Designing a nanobody against an Actinomycetes polyketide cyclase / dehydrase and lipid transport protein

Target sequence: MRLLFEVTGVVHAPLEDVRARMFADVGESGSHRLVDRDQGVIAYWGDWWYRGEDSLHPHPEGALVRHRVYNIARQGNWAPYLANKLFLGYRARLEASMRERVRQLEG

Starting nanobody, numbered sequentially like the target: QVQLQESGGGLVQAGGSLRLSCAASGRTSSIDIIGWFRQAPGKEREFVATVAVSSGAIVYADFVKGRFTLSRDNAKNMVYLQMNSLKPEDTAVYYCGANVLVTTRGIIRPIMYWGQGTQVTVSS

Predicted structure:
């Protein structure tokens, strides 16, 4: 499993409020997802290369939310790197997405 | 959403050829990667070949060794797999798969859409 992208955001709200909001409408763990409220982790993976992980951490100013994207492909692992959106635009979209998520988690 | 429909499977003798077709419909402009995967009985689905839509770059699995050629017709939203020099070990259900960027709960994720598959059987 190879880390492709990592983005973080500081949420200026108490950690337990952020945890409650982060886990308010998520489903249960299943065949393609892991939900662990106590450890503050949500993971989702597809049928080929994609694994996304969200994690929640303490921070002096409130809470830290981290999102990681992994390549988990056993074959064809080069194909995502050749997709223009993954190398030229996806990180920027992840960063914008994290900024919006931080606003929502701050209440 | 994206819908994918495969066709062109069948029974063929070893050494023979088949041409698989995949028709894409729906939000086809959002497809980032499209191609072919296969699943033999009792095995996990495995990568065969894909094309990155924006660059046109094609990646083949190592076992292909020049026997299969992926091509596409953008005007018709079609993707093809020309399979030559078929072997009994190529026997599988072949799936068209499309990788699409979708936003869920504020996170943009590459999601796979799959067709229902087409059976390829290669007799020895």
């Amino acid at each position: 499993m190879r880390l492709l992208f990592e983005v973080t955001g500081v949420v200026h709200a108490p950690l337990e409020d952020v945890r409650a909001r982060m886990f308010a409408d998520v489903g249960e763990s299943g065949s393609h997802r892991l939900v662990d409220r106590d450890q503050g982790v949500i993971a989702y993976w597809g049928d080929w290369w994609y694994r996304g992980e969200d994690s929640l951490h303490p921070h002096p100013e409130g809470a830290l939310v981290r999102h990681r994207v992994y390549n988990i492909a056993r074959q064809g692992n080069w194909a995502p790197y050749l997709a223009n959106k993954l190398f030229l635009g996806y990180r920027a979209r992840l960063e914008a997405s994290m900024r919006e998520r931080v606003r929502q988690l701050e209440g | 959403q994206v819908q994918l429909q495969e066709s062109g499977g069948g029974l063929v003798q070893a050494g023979g050829s088949l041409r698989l077709s995949c028709a894409a419909s729906g939000r086809t402009s959002s497809i980032d990667i499209i191609g072919w995967f296969r699943q033999a009985p009792g095995k996990e689905r495995e990568f065969v070949a894909t094309v990155a839509v924006s660059s046109g770059a094609i990646v083949y699995a190592d076992f292909v060794k020049g026997r299969f050629t992926l091509s596409r017709d953008n005007a018709k939203n079609m993707v093809y797999l020309q399979m030559n020099s078929l072997k009994p070990e190529d026997t599988a259900v072949y799936y068209c798969g499309a990788n699409v960027l979708v936003t869920t709960r504020g996170i943009i994720r590459p999601i796979m859409y799959w067709g229902q598959g087409t059976q390829v059987t290669v007799s020895s």

All structures here are computer models, and every binding effect is predicted from them rather than measured.

The first round makes Asp32Pro in the nanobody's CDR1 loop, where aspartate rests against target Lys85. Does this improve or worsen predicted binding? It improves it, and the variant becomes the working design. Proline only grazes target Leu86, but the nanobody settles differently: its Ile33 reaches Leu86 and its Arg109 gains a hydrogen bond to target Tyr50. A stiffer loop may favor this placement.

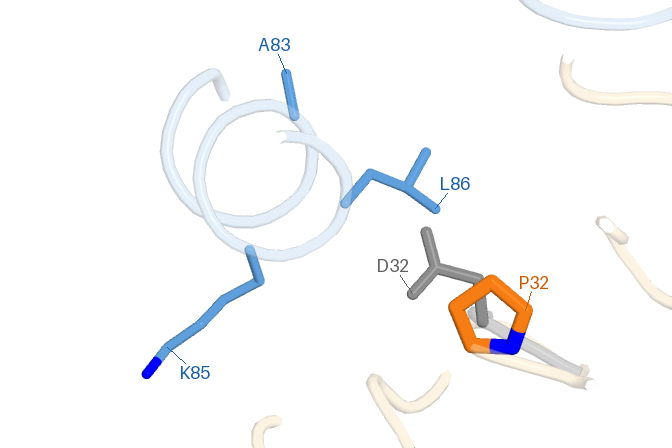
Asp32Pro near target Ala83, Lys85 and Leu86, with the old side chain gray, the new one orange and target residues blue. Here and below, any dashes link polar atoms that lie close in one sampled model; the discussion ignores those that don't recur across predictions.

In CDR3, Arg109 hydrogen-bonds to target Tyr50 and forms a salt bridge with Asp54, though it lies near the target's positively charged Arg101. Does Arg109Tyr represent an improvement? No, it is a large predicted regression. Tyrosine lies against target Tyr44 and Tyr50 but makes neither polar link, which suggests that ring contacts cannot replace them.

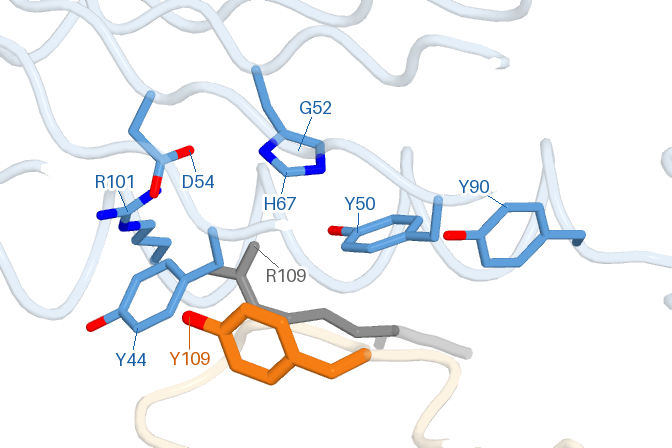
Arg109Tyr with target Tyr44, Tyr50, Asp54 and Arg101.

Back in CDR1, Ile33 touches target Trp48 and Leu86. Does Ile33Ala leave binding intact? No, the model says it impairs binding. Alanine keeps Leu86 but falls short of Trp48, probably leaving a gap in a hydrophobic patch.

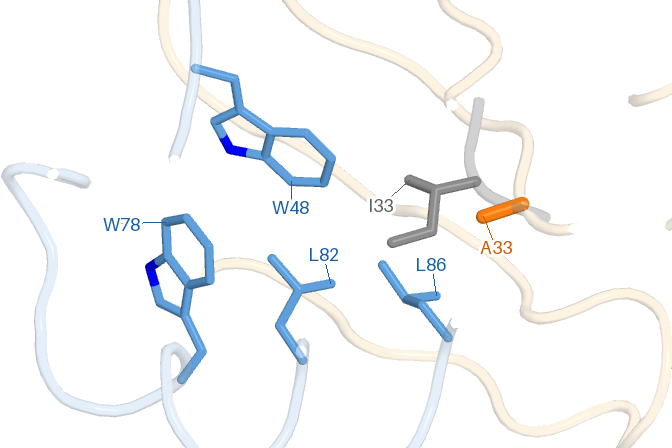
Ile33Ala with target Trp48 and Leu86.

Ile107 in CDR3 sits against target His67 and Arg101. Would Ile107Arg be preferred over the working design? No, the working design is predicted to bind better. The new arginine pairs with target Asp54, while the nanobody's Arg109 loses its bonds to Asp54 and Tyr50. The two arginines seem to compete for one partner, and the newcomer also brings positive charge close to target Arg101.

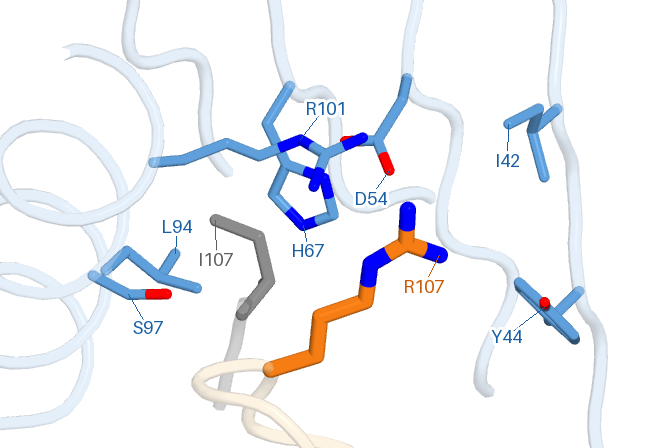
Ile107Arg with target Asp54, His67 and Arg101.

Ala52 in CDR2 only brushes target Lys85. Does Ala52Leu sacrifice binding strength? Yes, predicted strength falls. Leucine reaches target Leu86, so the contacts alone do not explain the loss; it may be too bulky for the space.

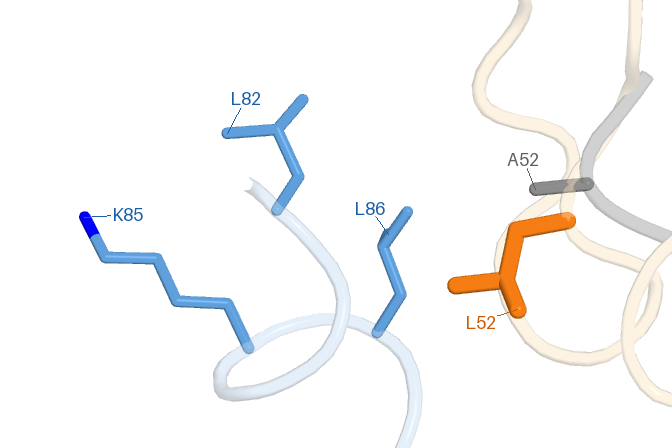
Ala52Leu with target Leu82, Lys85 and Leu86.

The next round returns to Arg109, the partner of target Tyr50 and Asp54. Suppose someone claims that Arg109Gly makes a better binder. Do you agree? The prediction disagrees: it is far worse. The model finds no reliable placement for this variant, so its contacts cannot be read. As with tyrosine, losing arginine's polar links is a likely cause, and glycine may also loosen the loop.

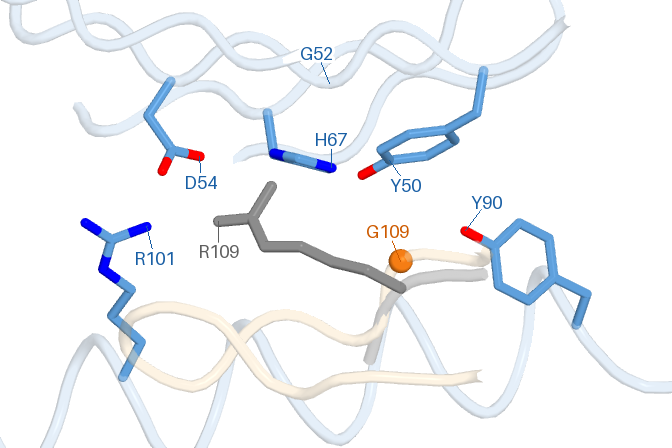
Arg109Gly with target Tyr50, Asp54 and Arg101.

Asn99 in CDR3 leans on target Trp48 and hydrogen-bonds to Trp49. Can you tell whether Asn99Asp improves or worsens binding? It worsens it in the model. Aspartate keeps the hydrogen bond but loses the Trp48 contact, and a charge is probably costly to bury among aromatic rings.

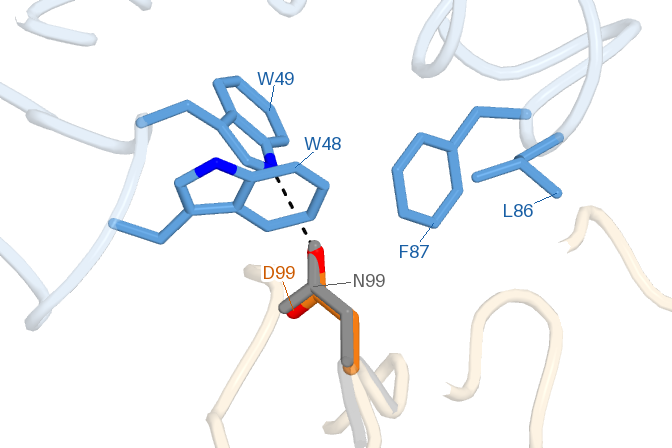
Asn99Asp with target Trp48 and Trp49.

Is Asn99Met, replacing that same neighbor of target Trp48 and Trp49, an improvement? No, it is a predicted regression. Methionine touches both tryptophans and target Phe87 but lacks the hydrogen bond, and the nanobody's Arg109 loses its polar links too. Together, these mutations suggest that position 99 needs a side chain that is both uncharged and able to hydrogen-bond.

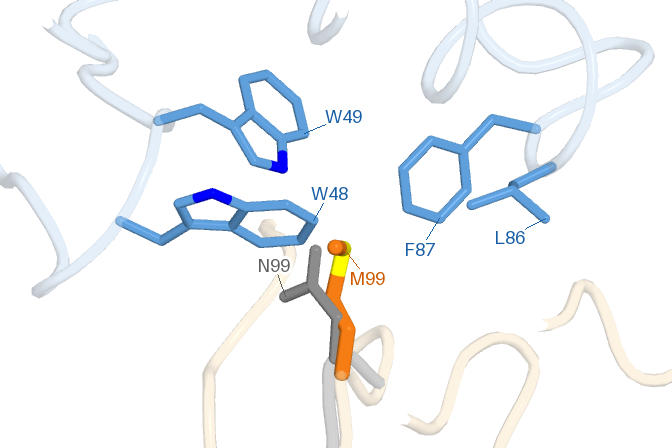
Asn99Met with target Trp48, Trp49 and Phe87.

Another round revisits Ala52 and its faint contact with target Lys85. Does Ala52Thr leave binding intact? No, it is expected to impair it. Like leucine, threonine reaches target Leu86 without benefit. It is smaller, so the trouble here may be a hydroxyl beside a greasy surface.

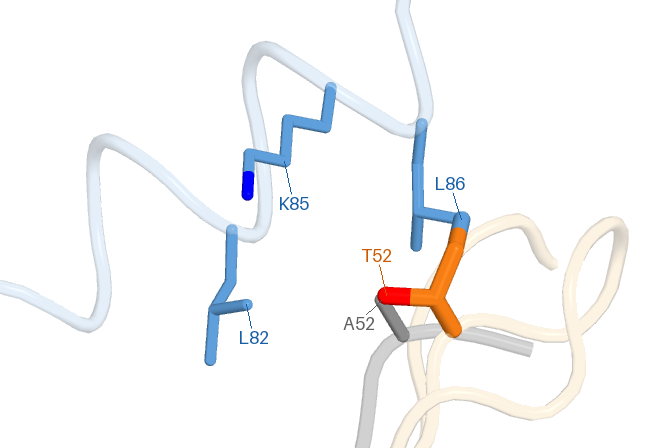
Ala52Thr with target Lys85 and Leu86.

Leu101 in the nanobody's CDR3 lightly touches target Tyr90 and Arg93. Would you prefer Leu101Ile over the working design? The model favors the working design. Isoleucine makes the same light contacts, but the nanobody moves: its Arg105 leaves target Val26, Ile107 leaves target His67, and Arg109 loses its hydrogen bond to target Tyr50. Branching next to the backbone may disturb the loop's shape.

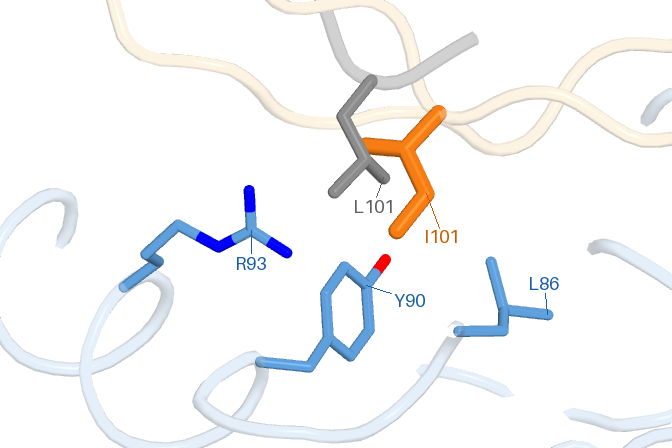
Leu101Ile with target Tyr90 and Arg93.

Does Ala52Val, again changing the residue that skims target Lys85, sacrifice strength? No, predicted strength is preserved, though with no clear gain the working design keeps alanine. Valine meets target Leu86 and nothing else changes. Since it is shaped like threonine and shorter than leucine, the site appears to tolerate small, nonpolar side chains.

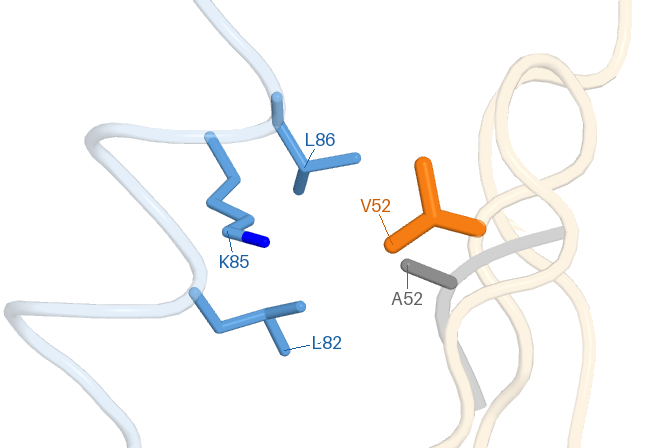
Ala52Val with target Lys85 and Leu86.

Pro110 in CDR3 nestles against target Trp49 and Tyr50. The claim now is that Pro110Met binds better. Agree or disagree? Disagree; it is predicted to bind worse. Methionine keeps both neighbors, but the nanobody's Ile108 switches its backbone hydrogen bond from target Tyr90 to Tyr50, and its Arg105 and Ile107 lose contacts. Proline's rigidity probably helps organize this loop.

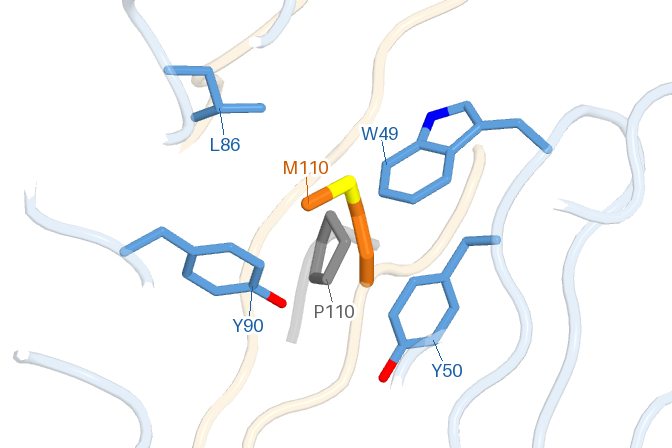
Pro110Met with target Trp49, Tyr50 and Tyr90.

Arg105 in CDR3 touches target Val26, hydrogen-bonds to the backbone of Ala24, and uses its own backbone to bond to target Arg101. Does Arg105Tyr improve or worsen binding? It improves predicted binding and joins Pro32 in the working design. Tyrosine gives up Ala24 but keeps the other two links, fits against target Arg33, Ile42 and Tyr44, and hydrogen-bonds to Arg33. Nearby, the nanobody's Ile107 reaches target Met98, and Ile108 moves its backbone bond from target Tyr90 to Ser97. A neutral ring with a polar tip likely suits this partly greasy site better than another positive charge among the target's arginines.

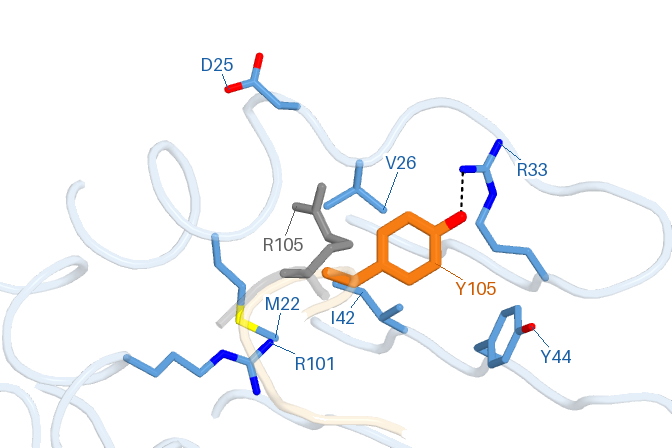
Arg105Tyr with target Val26, Arg33, Ile42, Tyr44 and Arg101.

Ser54 in CDR2 contacts target Leu88. Is Ser54Ile an improvement on the updated working design? No; predicted binding is neither better nor worse, so serine stays. Isoleucine touches the same leucine, and its extra hydrophobic surface apparently adds little.

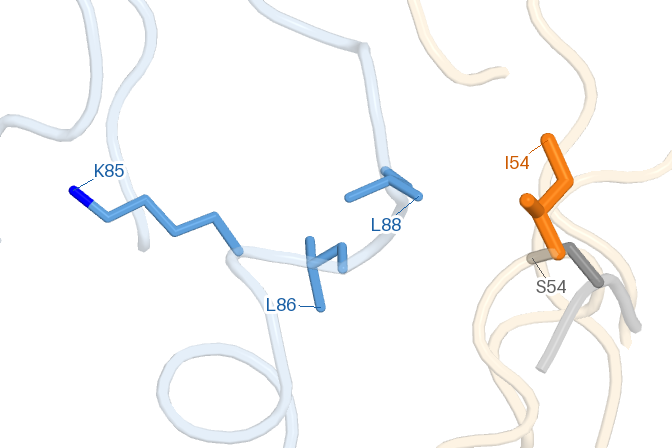
Ser54Ile with target Lys85, Leu86 and Leu88.

Next door, Ser55 makes only glancing contact with target Lys85. Does Ser55Trp leave binding intact? Yes, it is essentially untouched in the model, and the mutation is not kept. Tryptophan spreads across target Lys85 and Leu88, perhaps remaining too exposed for the added contact to matter.

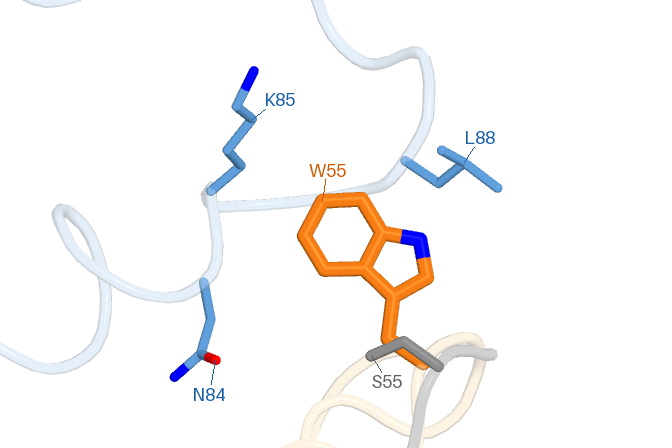
Ser55Trp with target Asn84, Lys85 and Leu88.

Would Ser54Ala, trimming the residue that meets target Leu88, be preferred over the working design? No; neither is predicted to bind better, and serine remains. Alanine has no lasting contact with the target. With larger and smaller side chains both neutral, this position seems to contribute little.

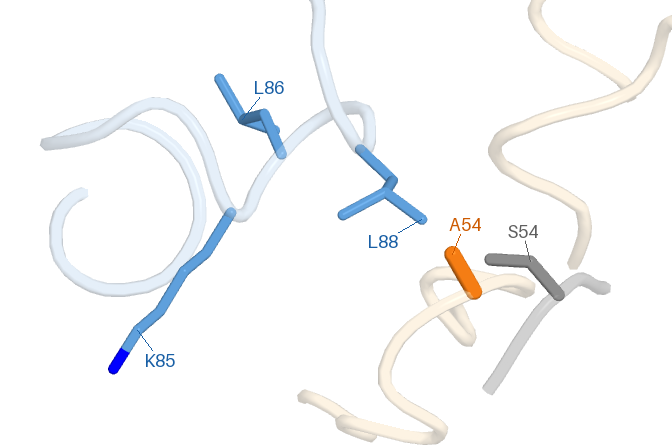
Ser54Ala with target Lys85, Leu86 and Leu88.

Ile111 in CDR3 lies against target Tyr44. Does Ile111Trp sacrifice strength? Yes, predicted binding weakens, so isoleucine stays. Tryptophan keeps Tyr44 and adds target Trp45 and Gly46. These contacts do not explain the decline, although the large ring may fit awkwardly.

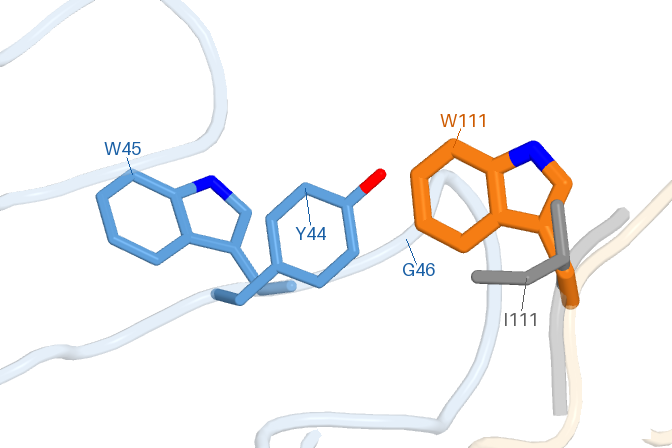
Ile111Trp with target Tyr44, Trp45 and Gly46.

The best design overall carries Asp32Pro and Arg105Tyr. It has a confidently modelled interface and is predicted to bind far better than the starting nanobody.

Final sequence: QVQLQESGGGLVQAGGSLRLSCAASGRTSSIPIIGWFRQAPGKEREFVATVAVSSGAIVYADFVKGRFTLSRDNAKNMVYLQMNSLKPEDTAVYYCGANVLVTTYGIIRPIMYWGQGTQVTVSS

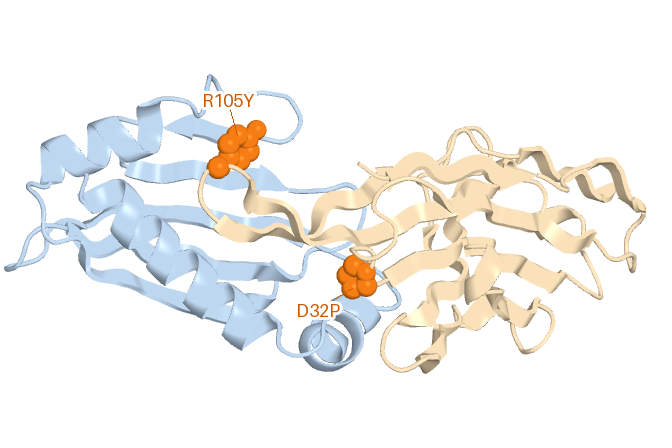
The final complex, with the target pale blue, the nanobody pale orange and the side chains changed by Asp32Pro and Arg105Tyr as orange spheres.

What does this target want from a binder? The predictions favor an interface carried largely by CDR3. Arg109 is the most sensitive position tested, supplying a positive charge for target Asp54 and a hydrogen bond for Tyr50. Position 105 favors an aromatic ring that can hydrogen-bond to target Arg33. Aliphatic Leu101, Ile107 and Ile111 and rigid Pro110 fare better than the replacements tried.

Around target Trp48, Trp49, Leu86 and Phe87, the predictions favor proline at nanobody position 32, a hydrophobic side chain such as isoleucine at 33, and neutral, polar asparagine at 99. In CDR2, position 52 does best small and nonpolar, while 54 and 55 look tolerant. The models argue against replacing Arg109, adding a rival arginine at 107, putting a negative charge at 99, or adding bulk merely to touch more of the target.